# Side-chain substitutions in a nanobody against a methyltransferase

The surface covered by this nanobody belongs to a class I SAM-dependent methyltransferase. It is mostly helical, edged by loops, and mixes hydrophobic side chains with acidic ones. All structures and outcomes here come from a computational model: plausible, but untested by experiment.

Target: MNKKEHWETVYGTKTPEEVSWTQEVPQISLELIHSLSLKKNSKIIDVGGGNSKLVDFLLDEGFEDITVLDISGKALERAKKRLGEHANKVTWIETDIISFQPKENYDLWHDRAAFHFLTEPEQIQSYVDLVNEWVKGHVIIGTFSENGPEKCSGLSIKQYSPEQMEATFQKFEKMGCQTENHQTPFGTTQHFLFCRFKRRV

Starting nanobody: QVQLQESGGGLVQAGGSLRLSCKASGITSSIVVTTWYRQAPGKERELVALIYNRGIPLTVDSVKGRFTISRDNVQNTVYLEMNNLKPEDTAVYYCNAYSRADNQDYWGQGTQVTVSS

Numbering runs sequentially along each chain, not by an antibody scheme. All substitutions are in the nanobody's binding loops, CDR1 to CDR3. Each mutant is compared with the parent, the best design so far.

## V33Y/Y52F/Y98N

Val33 in CDR1 grazes the target's Asp60 and Glu61. Tyr52 in CDR2 lies against target Phe57 and Glu61, hydrogen-bonding to the latter, while Tyr98 in CDR3 covers Glu61 and Gly62. Predicted binding is weaker, and no reliable pose emerges. All three substitutions surround Glu61, so none can be singled out.

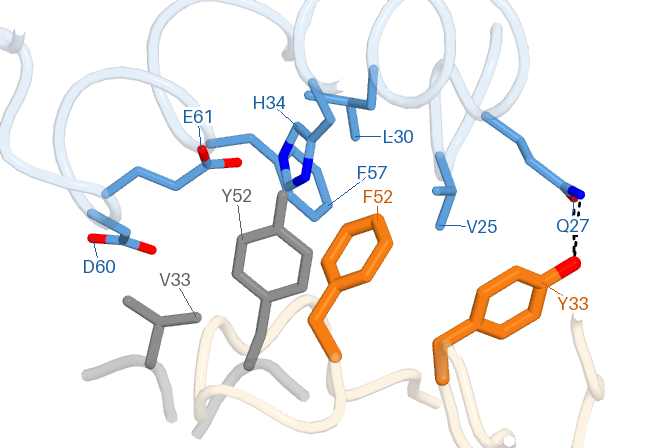
Y52F and V33Y near target Phe57, Asp60 and Glu61, with old side chains gray, new ones orange and target residues blue. Only one of the repeated predictions is pictured each time, with dashes for its possible hydrogen bonds; only those that persist from model to model count as bonds in the text.

## Y52K

Lysine alone replaces the tyrosine that touches target Phe57 and Glu61. The mutant is inferior by the score and has no dependable pose. Although lysine could pair with glutamate, it probably cannot replace the ring's packing.

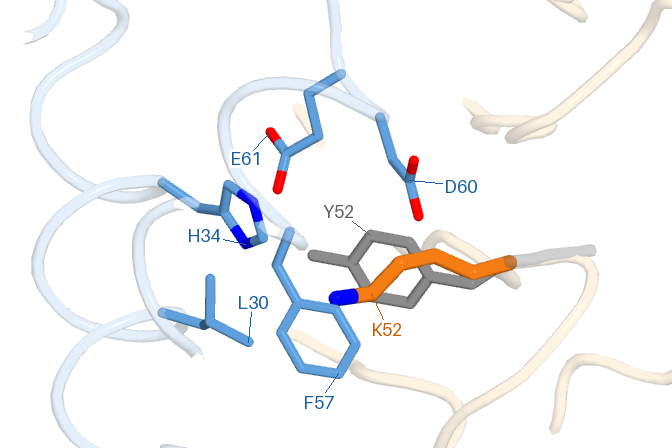
Y52K overlaid on the parent's pose, near target Phe57 and Glu61.

## R100G

Arg100 in CDR3 forms a salt bridge with target Asp60, but also sits near the like-charged Lys89. With glycine, predicted binding weakens and the placement becomes uncertain. Losing the bridge and loosening the loop may outweigh any relief from repulsion.

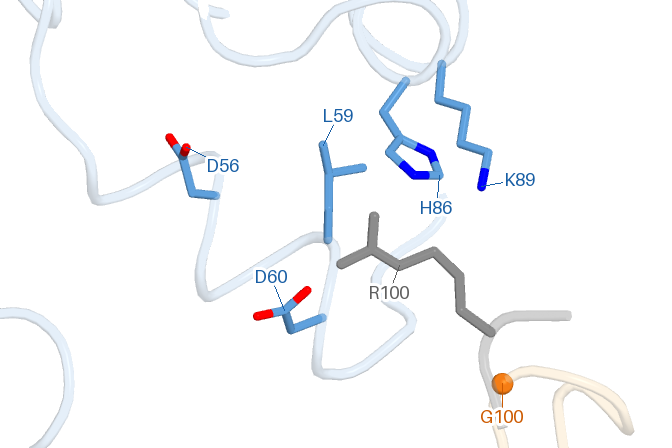
R100G near target Asp60, His86 and Lys89.

## D105F

Asp105 in CDR3 only brushes the target's Lys40. Predicted binding is stronger, and this mutant becomes the parent. Phe105 rests on target Lys40 and Gly62. A lysine's hydrocarbon stem and a glycine's exposed backbone both suit a flat ring, which likely explains the gain.

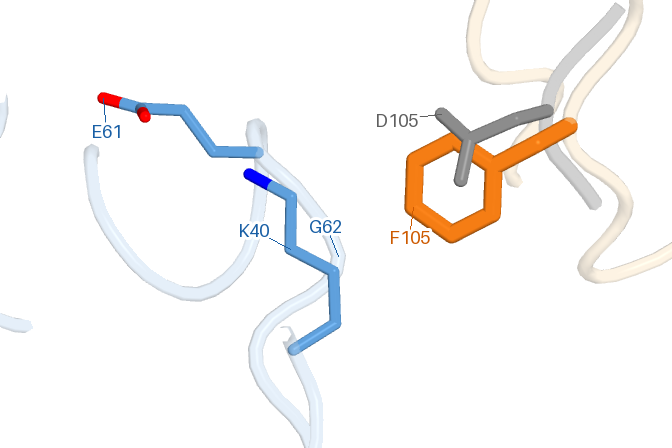
D105F beside target Lys40 and Gly62.

## Y52E/R54K/F105D

In the new parent, Tyr52 touches target Phe57, Asp60 and Glu61, Arg54 in CDR2 skims Phe57, and Phe105 covers Lys40 and Gly62. Predicted binding is far weaker, without a credible pose. Two rings disappear and an acid is placed near target acids, though their separate costs are unknown.

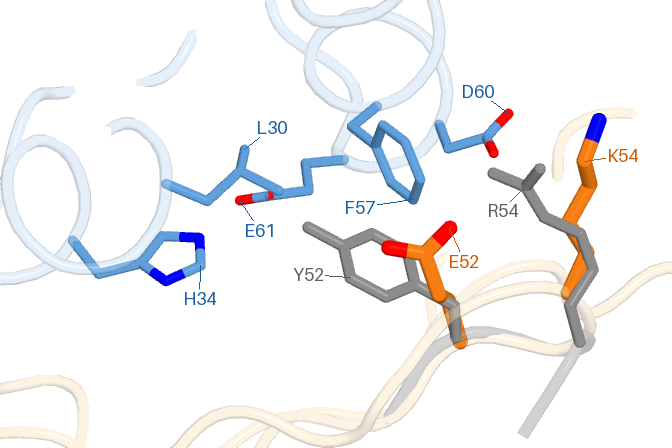
Y52E and R54K overlaid on the parent's pose, near target Phe57, Asp60 and Glu61.

## N103R

Asn103 in CDR3 makes no lasting contact with the target. The arginine mutant is greatly inferior by the score, and the model cannot place it reliably. The contacts offer no explanation, though repulsion from target Lys89 is conceivable.

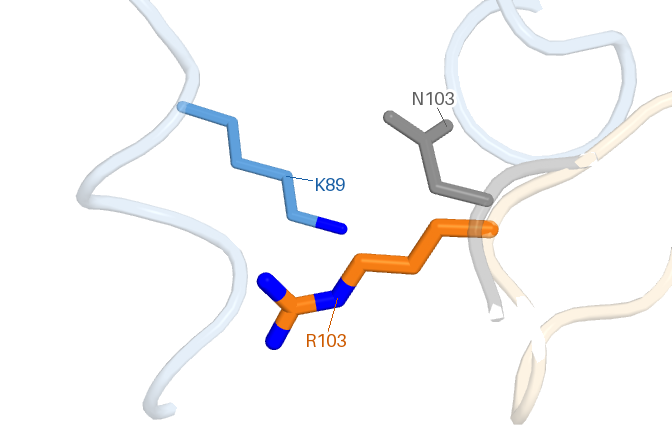
N103R overlaid on the parent's pose, with target Lys89.

## R54T

Arg54 bridged to target Asp60 in the starting design, but in the parent it merely grazes Phe57. Threonine gives stronger predicted binding and is carried forward. It makes no steady contact, so the benefit may come from removing a long, flexible side chain that was doing little.

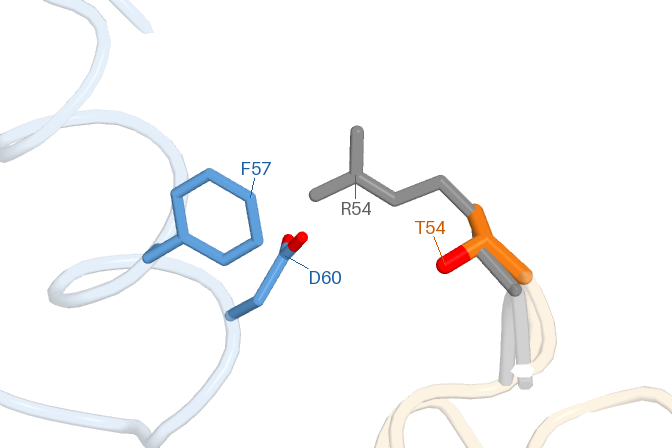
R54T near target Phe57 and Asp60.

## L50M

Leu50 in CDR2 sits against target His34 and Glu61. Predicted binding becomes much weaker. The nanobody adopts a different pose, where Met50 hardly reaches target Leu30 and His34. Branched leucine may fill this spot better than slender, flexible methionine.

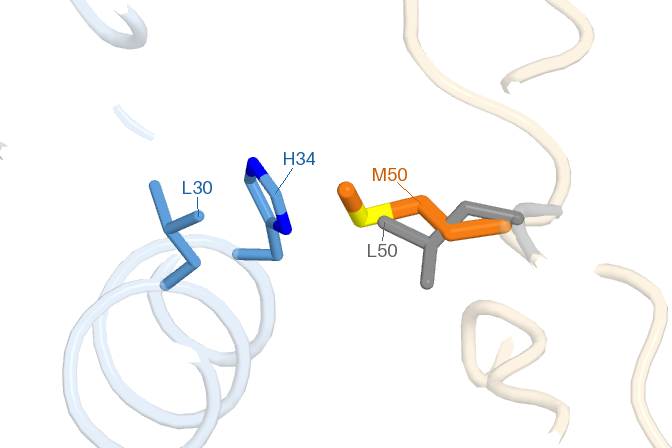
L50M near target Leu30 and His34, with the parent overlaid on the mutant's pose.

## S29L/L58I/R100K

Ser29 in CDR1 has no steady partner. Leu58 in CDR2 touches target Gln27, Leu30 and His34, and Arg100 bridges to Asp60 while leaning on His86. The combination is superior by the score and becomes the parent.

Leu29 stays free, Ile58 retains only His34, and Lys100 keeps both of arginine's partners. Elsewhere, Val33 replaces Val32 against target Asp60, Tyr52 trades Asp60 for Leu30, and framework Leu47 leaves His34. The interface may settle into a better fit, but no one substitution can take the credit.

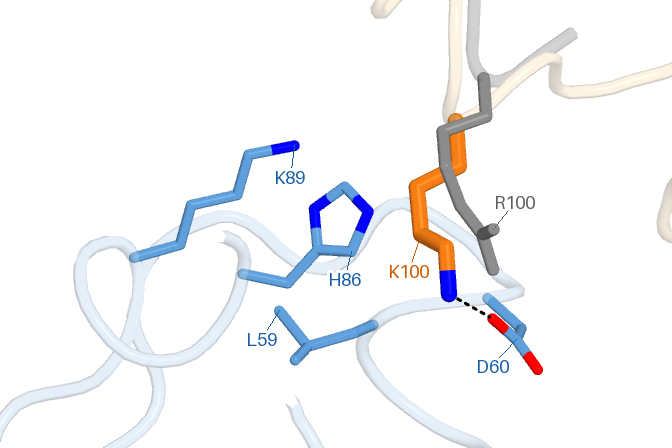
R100K beside target Asp60 and His86.

## Y52F

Tyr52 now contacts target Leu30, Phe57 and Glu61, still hydrogen-bonding to Glu61. Phenylalanine removes only its hydroxyl. Predicted binding is far weaker, and no convincing pose remains. The ring alone appears insufficient, pointing to a need for the hydrogen bond.

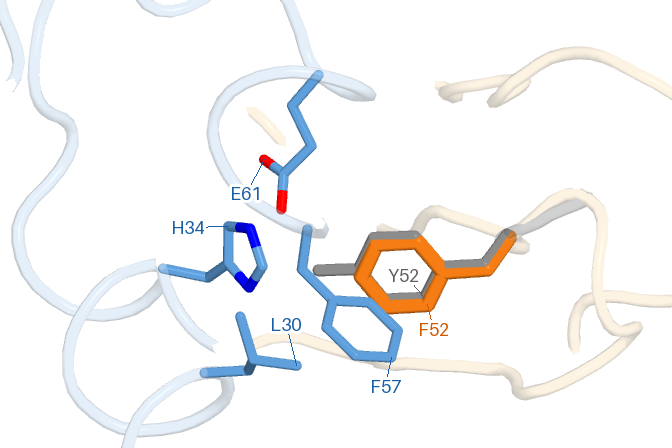
Y52F overlaid on the parent's pose, near target Leu30, Phe57 and Glu61.

## I56T

Ile56 in CDR2 makes a hydrophobic contact with the target's Val25. By the score, threonine is markedly inferior. The pose shifts and Thr56 has no steady contact, probably because it is too short and polar for this patch.

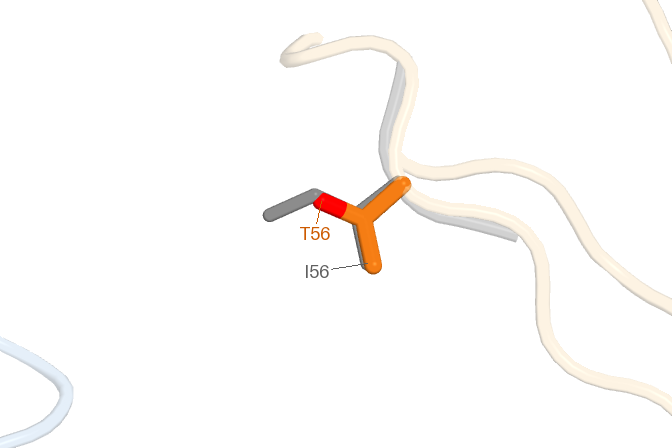
I56T, with the parent overlaid on the mutant's pose and no target residue near enough to draw.

## I58H

Ile58 rests on target His34. Histidine makes predicted binding much weaker. His58 touches target Glu31 and His34 and hydrogen-bonds to His34, but the pose shifts and Ile56 loses Val25. The new bond seems a poor exchange for the disturbed hydrophobic packing.

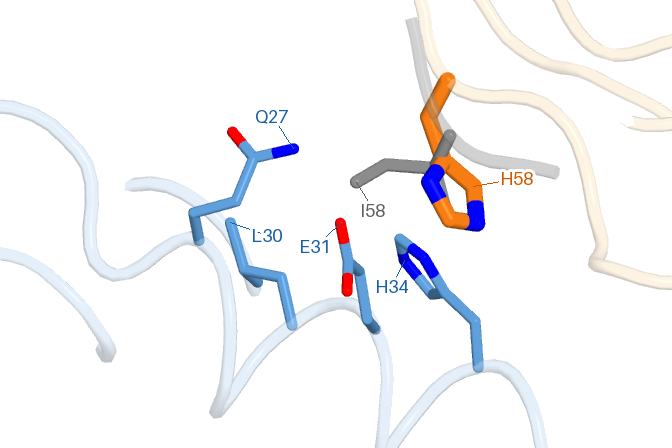
I58H among target Gln27, Leu30, Glu31 and His34.

## N53K/Y98P/F105W

Asn53 in CDR2 brushes target Asp60, Tyr98 spans Asp60, Glu61 and Gly62, and Phe105 covers Lys40 and Gly62. This mutant is far inferior by the score.

Lys53 gains a salt bridge to Asp60, while Lys100 loses both Asp60 and His86. Pro98 has no steady contact, Trp105 lies on Glu61 and Gly62, and Leu47 returns to His34. Disruption of CDR3 may outweigh the new bridge.

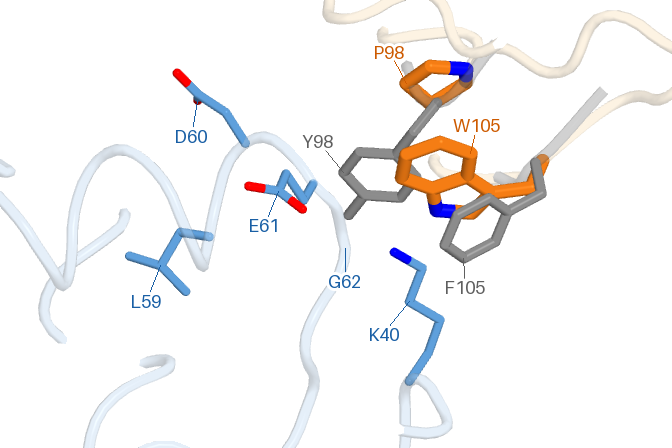
F105W and Y98P near target Lys40, Asp60, Glu61 and Gly62.

## N53A/P57S/Y98P

The nanobody's Asn53 and Pro57, both in CDR2, lightly touch target Asp60 and Gln27 respectively, and Tyr98 covers Asp60 through Gly62. Predicted binding is again much weaker.

Ala53 has no steady contact, Ser57 still grazes Gln27, and Pro98 barely reaches Asp60. Phe105 gains Glu61, but Val33 leaves Asp60 and Lys100 again loses both partners. Proline 98, shared with the previous mutant, may distort CDR3, although it is never tested alone.

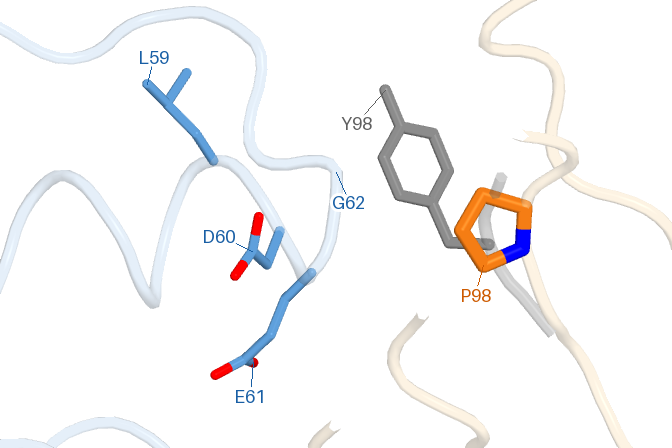
Y98P near target Asp60, Glu61 and Gly62.

## S30G/N53S/Q104A

Ser30 in CDR1 and Gln104 in CDR3 lack steady contacts, and Asn53 just reaches target Asp60. Predicted binding is essentially unchanged, so the parent stays. None of the smaller replacements engages the target steadily, suggesting that these side chains contribute little.

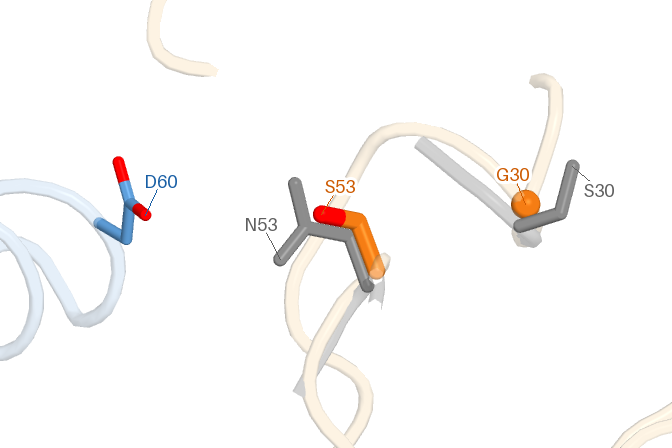
N53S and S30G, with target Asp60.

## I58N

Asparagine replaces the isoleucine lying against target His34. Predicted binding is far weaker, with no trustworthy pose. Together with the histidine result, this suggests that position 58 prefers an aliphatic side chain to a polar one.

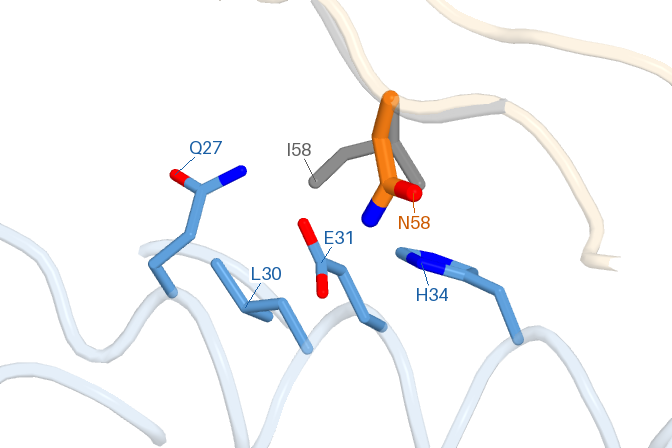
I58N overlaid on the parent's pose, near target Leu30, Glu31 and His34.

## The final design

The best design combines S29L/R54T/L58I/R100K/D105F. It is far superior to the start by the score, and its interface is modelled with confidence.

Final nanobody: QVQLQESGGGLVQAGGSLRLSCKASGITLSIVVTTWYRQAPGKERELVALIYNTGIPITVDSVKGRFTISRDNVQNTVYLEMNNLKPEDTAVYYCNAYSKADNQFYWGQGTQVTVSS

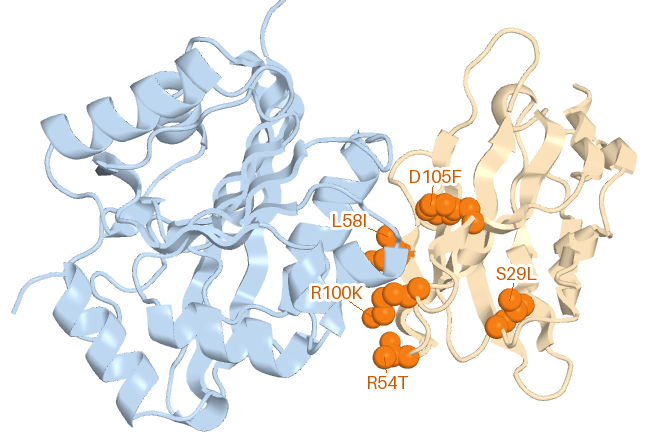
The final complex, with the target pale blue, the nanobody pale orange and side chains that differ from the start as orange spheres.

## What this target wants from a binder

In CDR2, the predictions favor tyrosine at 52, packed against target Leu30 and Phe57 and hydrogen-bonded to Glu61. Around it they favor branched hydrophobic residues: Leu50 and isoleucine or leucine at 58 against target His34, and Ile56 against Val25. Threonine is preferred to arginine at 54.

In CDR3, they favor lysine or arginine at 100 to pair with target Asp60, and phenylalanine at 105 over Lys40 and Gly62. Tyr98 also appears worth keeping, though it changes only in combinations. Val33 against target Asp60 and Glu61, and a salt bridge from framework Lys64 to target Glu31, complete the modelled interface.

The predictions disfavor replacing Tyr52, polar residues at 56 or 58, methionine at 50, glycine at 100, arginine at 103 and probably proline at 98. A new hydrogen bond or salt bridge is not expected to help if it displaces established contacts.